# Substitutions in a minibinder against bacterial DNA primase

The target was bacterial DNA primase, possibly a single domain of it: MAHQSHLRPDSARIGTIDFPTVNRAALAALPALLGRWLPDGKKQGHEWVSRNPKRGDRKPGSFSVNLNTGRWADFAEADARGGDVISLAAYLASVTQYEAACELAKMLGLKGGAE

The starting binder was an 86-residue minibinder: MSEELKEAFEFKKKERKKAEKMSNEELVKKFKEFLRKQEKGKPFNEEERIVFWVIGNALEERIKKDPSKFSKEIIEIVLKELESYQ

A model of the two together, with the target as the first chain:
């Protein structure tokens, strides 16, 4: 199938998001992002400690974000955890990680957001 | 802040301070104890999730600061667990 080889997907992908690049930029801006996303949180060592806004609870210590890595967890819920800022944004906004990455890229002024 | 919240904050803070004083070998041993329990399919309670998080973060920080103090095997094990958060 000659047409398959000349239809390279890379050239057809406009605004392909590079997750590592978005995560690095988001990590550099993480305290500002968390001030907007988790305003009731407080810095504790290298962590932002907060209540989980999706549970509407009164346990700010149950949700933590590592400011150096972007890793996060809700210790009251074993399955609510993630390894980077994209996954955190996706969780908080209830969207896919791809959607979160696109919005973060736009917010941070990064190449790879939809033009 | 509720009493449950204050207790959770103090428990995590206490465990973090304890981890800061542990040797690299003690941290690795503790981390492996959690991995063994995980491999056996036994669920963690909230306190165990907090301790595992604290130990893992402490190991990651020390590995990033000076990886030569850890074997390649340990570095790989810690990084693989951190990927499980993906």
């Amino acid at each position: 199938m000659a047409h398959q080889s000349h239809l390279r997907p890379d050239s057809a992908r406009i605004g392909t998001i590079d997750f590592p690049t978005v995560n690095r930029a988001a990590l550099a801006a993480l305290p500002a992002l968390l001030g907007r996303w988790l305003p009731d949180g407080k810095k504790q060592g290298h962590e932002w400690v907060s209540r989980n806004p999706k549970r509407g609870d009164r346990k700010p210590g149950s949700f933590s974000v590592n400011l150096n890595t972007g890793r996060w967890a809700d210790f009251a819920e074993a399955d609510a955890r993630g390894g980077d800022v994209i996954s955190l944004a996706a969780y908080l906004a209830s969207v896919t990680q791809y959607e979160a990455a696109c919005e973060l890229a736009k917010m941070l002024g990064l190449k790879g957001g939809a033009e | 802040m509720s009493e449950e919240l204050k207790e959770a904050f103090e428990f995590k803070k206490k465990e973090r301070k304890k981890a800061e004083k542990m040797s690299n070998e003690e941290l690795v041993k503790k981390f492996k104890e959690f991995l063994r329990k995980q491999e056996k399919g036994k669920p963690f309670n909230e306190e165990e999730r907090i301790v595992f998080w604290v130990i893992g973060n402490a190991l990651e920080e020390r590995i990033k600061k000076d990886p030569s103090k850890f074997s390649k095997e340990i570095i790989e094990i810690v990084l693989k667990e951190l990927e499980s958060y993906q």

None of these binders was made or assayed; all structures and effects on binding were computed.

## R16->I

The first mutant carried R16->I in binder helix 1, where the arginine had only grazed target Q44 and E47. Predicted affinity fell, and the starting design was retained. The mutant could not be placed reliably on the target, and so faint an original contact did not readily explain the loss.

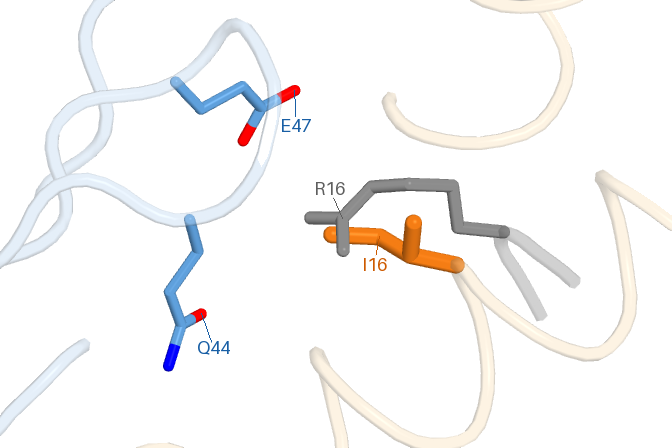
Binder R16->I near target Q44 and E47, with the old side chain gray, the new one orange and target residues blue. These views use one predicted model apiece and draw its polar contacts as dashes; the discussion ignores those that don't recur across predictions.

## E60->F

In helix 3, E60->F replaced a glutamate that formed a salt bridge with target R71. This mutant was a far poorer predicted binder. No dependable complex emerged, plausibly because phenylalanine could not supply the negative charge that had paired with the arginine.

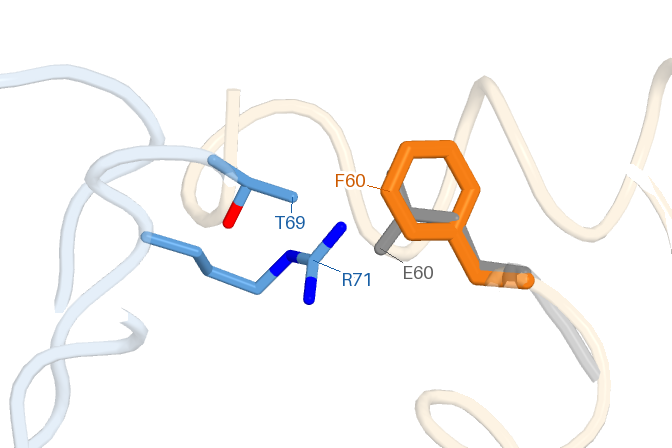
Binder E60->F, overlaid on the earlier pose, with target T69 and R71.

## N57->Q

N57->Q lengthened a helix 3 side chain that hydrogen-bonded to target E47 and R71. The substitution was predicted to be severely damaging, and left the binding mode uncertain. Since glutamine kept the amide group, the site probably depended on its reach as well as its chemistry.

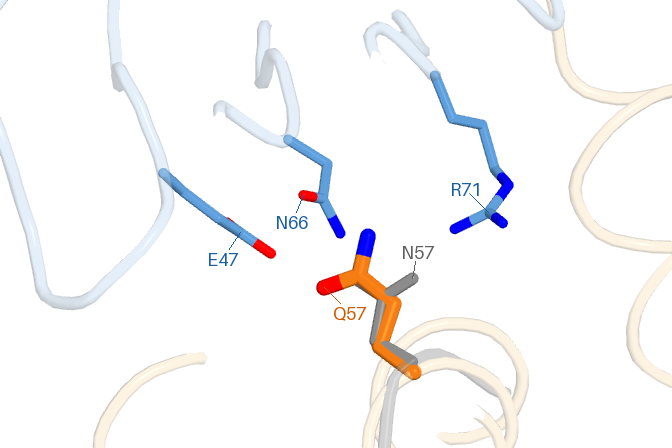
Binder N57->Q, overlaid on the earlier pose, with target E47, N66 and R71.

## K12->F and S84->W

This mutant combined K12->F in helix 1 with S84->W in helix 4. The lysine had made a salt bridge to target E47 and a hydrogen bond to S64, while the serine had hydrogen-bonded to target R81. Predicted affinity fell sharply, and no reliable arrangement was found. Either aromatic ring could have disrupted a polar pairing.

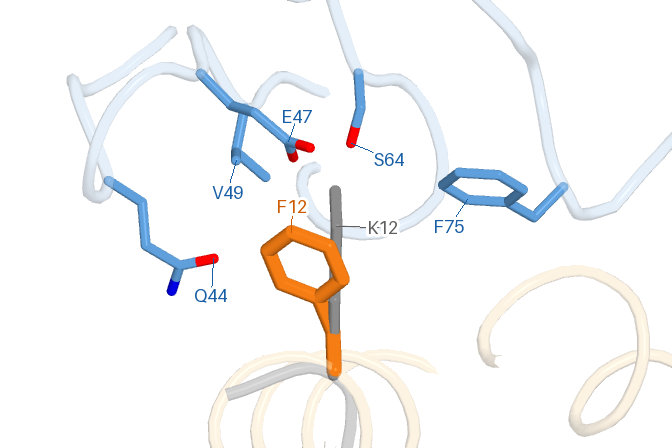
Binder K12->F, overlaid on the earlier pose, with target Q44, E47, V49, S64 and F75.

## E46->R and L82->P

E46->R reversed a helix 3 charge beside target F75, and L82->P replaced a helix 4 leucine resting against target R71. By the model, the mutant was much less likely to bind. Its placement was unresolved. Proline may have distorted the helix, although the charge reversal could also have contributed.

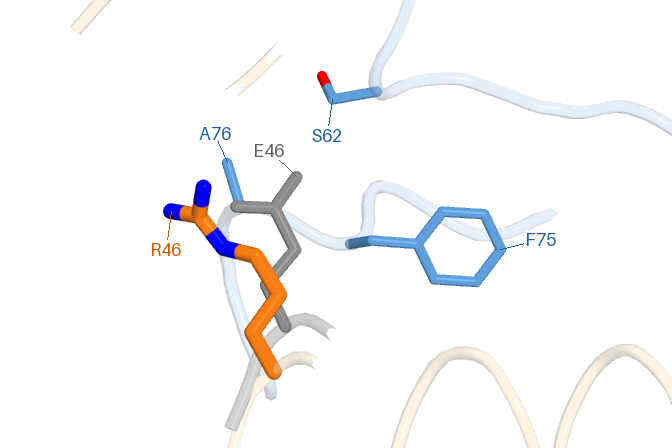
Binder E46->R with target S62, F75 and A76.

## L5->Y and W53->T

L5->Y altered a helix 1 contact with target P60. Alongside it, W53->T removed a helix 3 tryptophan that hydrogen-bonded to target E47 and lay across S64, R71, W72, A73 and F75. The modelled interaction became much weaker, with no trustworthy structure. Threonine was probably too small to cover that surface, but its effect was not isolated.

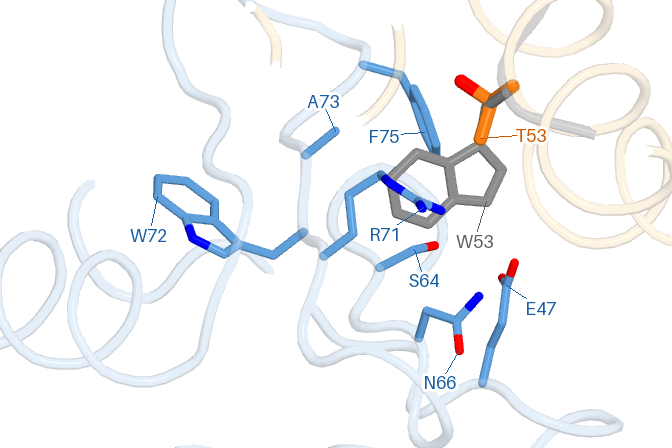
Binder W53->T, overlaid on the earlier pose, with target E47, S64, N66, R71, W72, A73 and F75.

## F9->M and R16->I

F9->M was paired with a repeat of R16->I in helix 1. The phenylalanine had leaned on target V49, and the arginine had brushed target Q44 and E47. Predicted affinity rose, and both substitutions entered the best design so far.

Binder M9 kept the contact with target V49 and added a backbone hydrogen bond to Q44, while binder I16 had no steady partner. Because R16->I alone had been unfavorable, methionine apparently supplied the gain in this background, perhaps by fitting more flexibly than a ring.

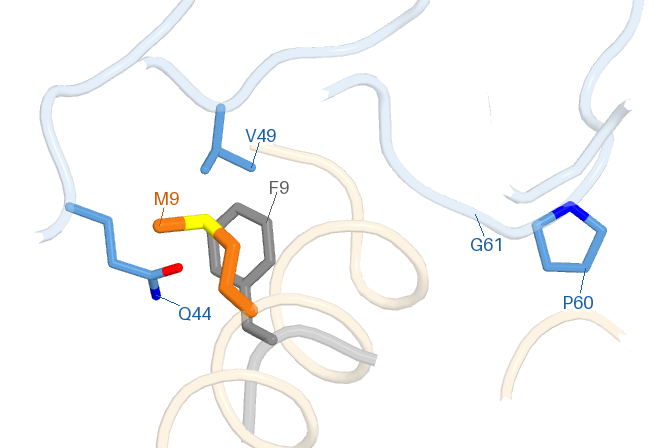
Binder F9->M with target Q44, V49, P60 and G61.

## Q86->N

At the binder's C-terminus, Q86->N shortened a residue in marginal contact with target G83 and D84. The result was a better predicted binder, and the substitution was carried forward. The asparagine only skimmed target G83, so the contacts did not explain the gain.

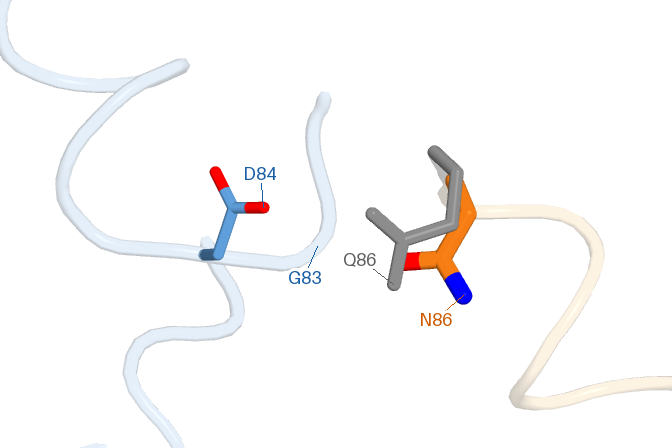
Binder Q86->N with target G83 and D84.

## R49->K and Y85->F

R49->K changed a helix 3 arginine that hydrogen-bonded to the backbone of target F75 and touched A78. Y85->F changed a helix 4 tyrosine lying against target R71, R81 and G82, its backbone hydrogen-bonded to that of G83. Together they were predicted to be highly damaging, and the complex was poorly defined. The arginine's branched head, the tyrosine's hydroxyl or both may have mattered.

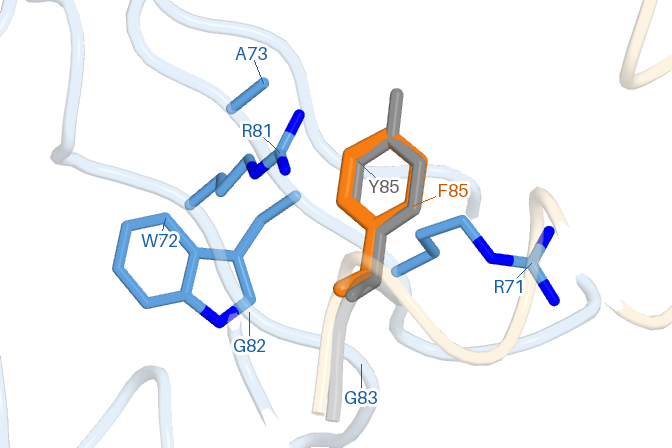
Binder Y85->F with target R71, W72, A73, R81, G82 and G83.

## M9->L and W53->F

M9->L replaced the methionine contacting target K42, Q44 and V49, while W53->F shrank the ring system spanning target E47, S64, N66, R71, W72, A73 and F75. Predicted affinity dropped steeply, and no convincing placement remained. Phenylalanine offered less surface and no hydrogen bond donor for target E47, though the branched leucine might also have fitted badly.

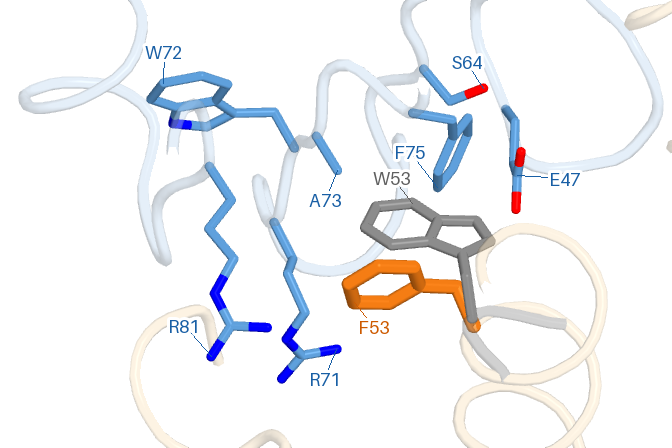
Binder W53->F, overlaid on the earlier pose, with target E47, S64, R71, W72, A73, F75 and R81.

## K13->A and Y85->Q

K13->A trimmed a helix 1 lysine just within reach of target Q44, and Y85->Q removed the ring beside target R71, R81 and G82. The modelled interaction weakened greatly.

The alanine made no lasting contact, and the glutamine only grazed target R81 and G82. Binder E60 also lost its salt bridge to target R71, and binder S84 its hydrogen bond to target R81. This suggested, without isolating the cause, that the tyrosine had braced neighboring polar contacts.

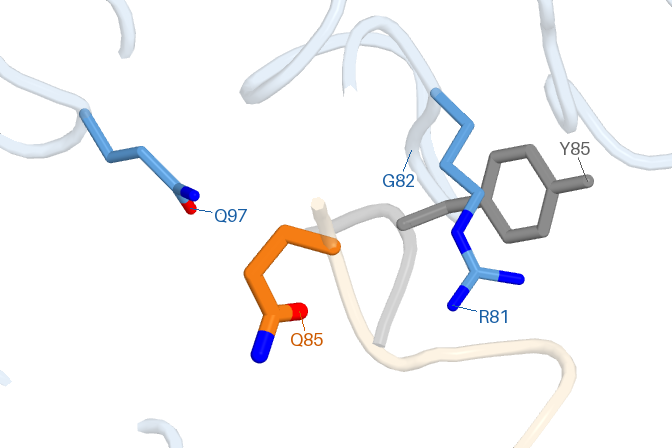
Binder Y85->Q, with the old binder overlaid on the new pose, near target R81, G82 and Q97.

## N57->F

N57->F put a ring in place of the asparagine that hydrogen-bonded to target E47 in the best design so far. The model rated binding far less likely and gave no dependable geometry. As with glutamine, a larger side chain seemed unsuited to this polar site.

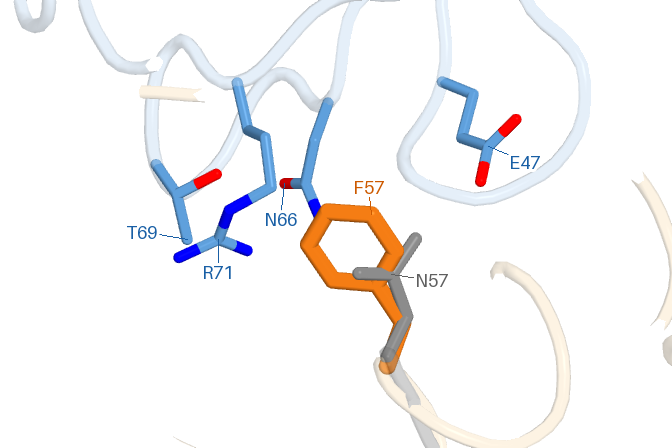
Binder N57->F, overlaid on the earlier pose, with target E47, N66, T69 and R71.

## A8->L

A8->L enlarged a helix 1 residue that lightly touched target S62. The mutant was a poorer predicted binder, and the leucine found no steady partner.

Binder K12, W53 and N57 gained contacts with target F75, V65 and N66, respectively. However, binder E46 left target F75, and binder S84 and Y85 lost hydrogen bonds to target R81 and G83. The added bulk may have shifted the whole binder.

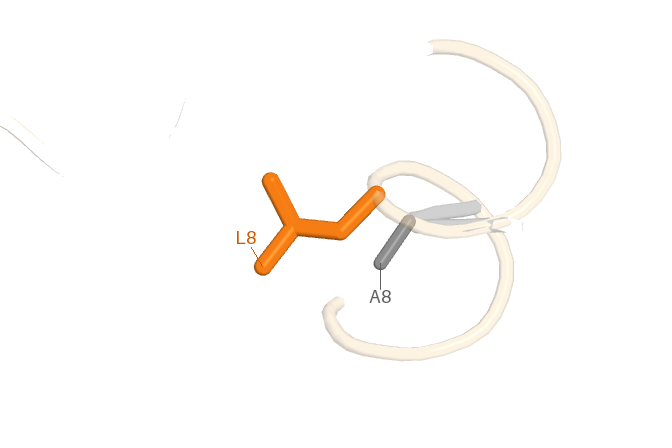
Binder A8->L, with the old binder overlaid on the new pose and no target residue near enough to draw.

## E4->R

E4->R reversed the charge of a helix 1 residue resting on target P60. Predicted affinity fell a long way. The proline contact survived and binder R49 reached target E77, but binder N57 and S84 lost hydrogen bonds to target E47 and R81. The positive charge or longer chain may have disturbed the binder's seating.

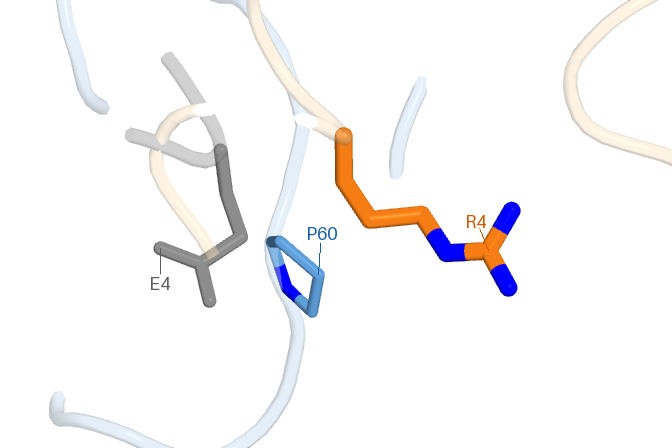
Binder E4->R with target P60.

## K12->H

K12->H exchanged the lysine that paired with target E47 and hydrogen-bonded to S64. It was predicted to be strongly advantageous and joined the best design so far.

The histidine hydrogen-bonded to target E47 and settled against V49 and F75. Binder M9 gained contact with target S50, and binder K13 met target Q44, adding a backbone hydrogen bond. A compact, polar ring probably suited a site where an acid bordered nonpolar side chains.

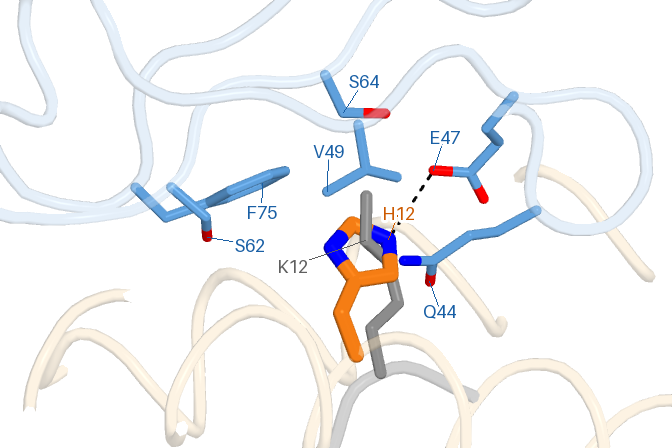
Binder K12->H with target Q44, E47, V49, S62, S64 and F75.

## H12->Y and V54->R

H12->Y enlarged that ring beside target E47, V49 and F75, while V54->R replaced a helix 3 valine that scarcely reached target E47. This was a much poorer predicted binder.

The tyrosine kept the nonpolar contacts but lacked the hydrogen bond to target E47, which now formed a salt bridge with the arginine. Binder A8 and E46 gained contacts, including a salt bridge from the latter to target K59, whereas binder L5, M9 and K13 lost some. The new charge pairs apparently could not offset a rearranged helix 1 interface, for which either substitution might have been responsible.

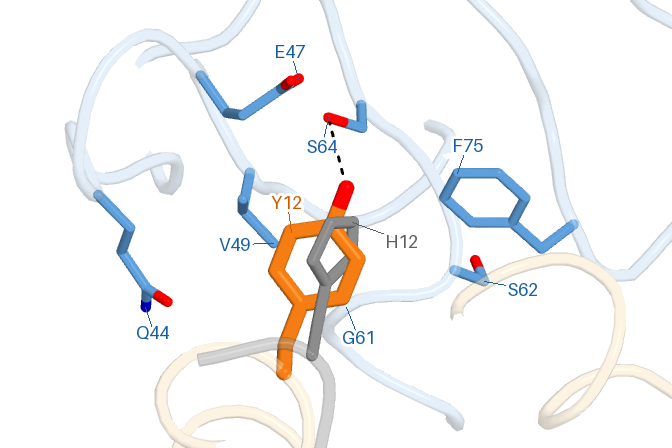
Binder H12->Y with target Q44, E47, V49, G61, S62, S64 and F75.

## E4->H

E4->H replaced the glutamate next to target P60. It was predicted to be tolerated, with no clear benefit, and was not kept. The histidine preserved that contact, and binder M9 picked up target K42. Being shorter than arginine and mostly neutral may have made histidine less disruptive.

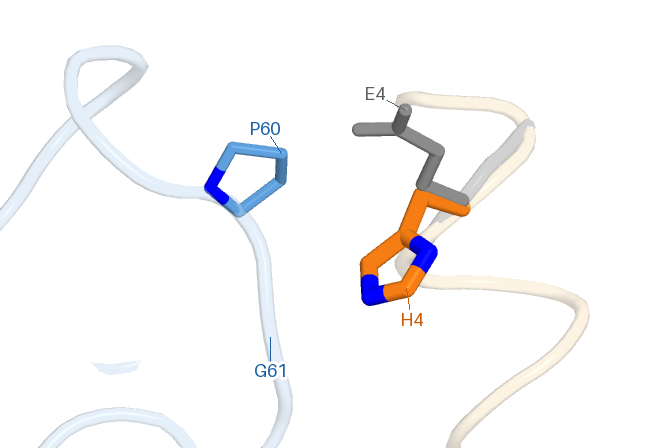
Binder E4->H with target P60 and G61.

## S2->N

In the binder's N-terminal loop, S2->N changed a serine at the fringe of target P60. Predicted affinity stayed about level, so the serine remained. The asparagine lay more fully against the proline, but this peripheral contact seemed to add little.

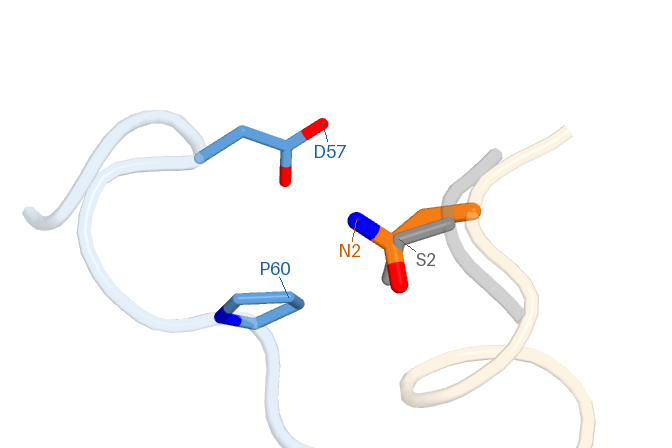
Binder S2->N with target D57 and P60.

## The resulting design

The best design overall carried F9->M, K12->H, R16->I and Q86->N, and was a far better predicted binder than the start, with a confidently modelled interface.

Its sequence was: MSEELKEAMEFHKKEIKKAEKMSNEELVKKFKEFLRKQEKGKPFNEEERIVFWVIGNALEERIKKDPSKFSKEIIEIVLKELESYN

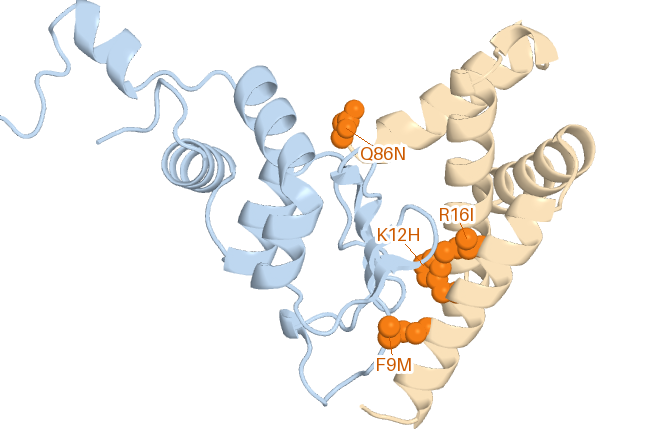
The final complex, with the target pale blue, the binder pale orange and the substituted side chains as orange spheres.

## What the predictions favored

On binder helix 3, the predictions favored W53 spread across the target's strands and hydrogen-bonded to target E47, a short amide at N57, and an acid at E60 facing target R71. Binder E46, R49 and I50 gathered around target F75. On helix 4, they favored Y85 against target R71, R81 and G82, with binder S84 hydrogen-bonded to target R81. Evidence for binder positions 46, 49, 53, 84 and 85 came only from contacts and paired substitutions, and position 50 was never varied.

On helix 1, the preferred residues were a flexible methionine at position 9 against target V49, and a histidine at position 12 serving both target E47 and the adjacent nonpolar patch. Asparagine was favored at the binder's C-terminus for unclear reasons. Binder I16 ended up against target Q44 and E47, but never showed a benefit of its own.

The predictions argued against enlarging binder positions 8 or 57, trading the acid at 60 for a ring, or placing arginine at 4. Even conservative pairs of substitutions involving binder R49, W53 or Y85 were predicted to be very costly.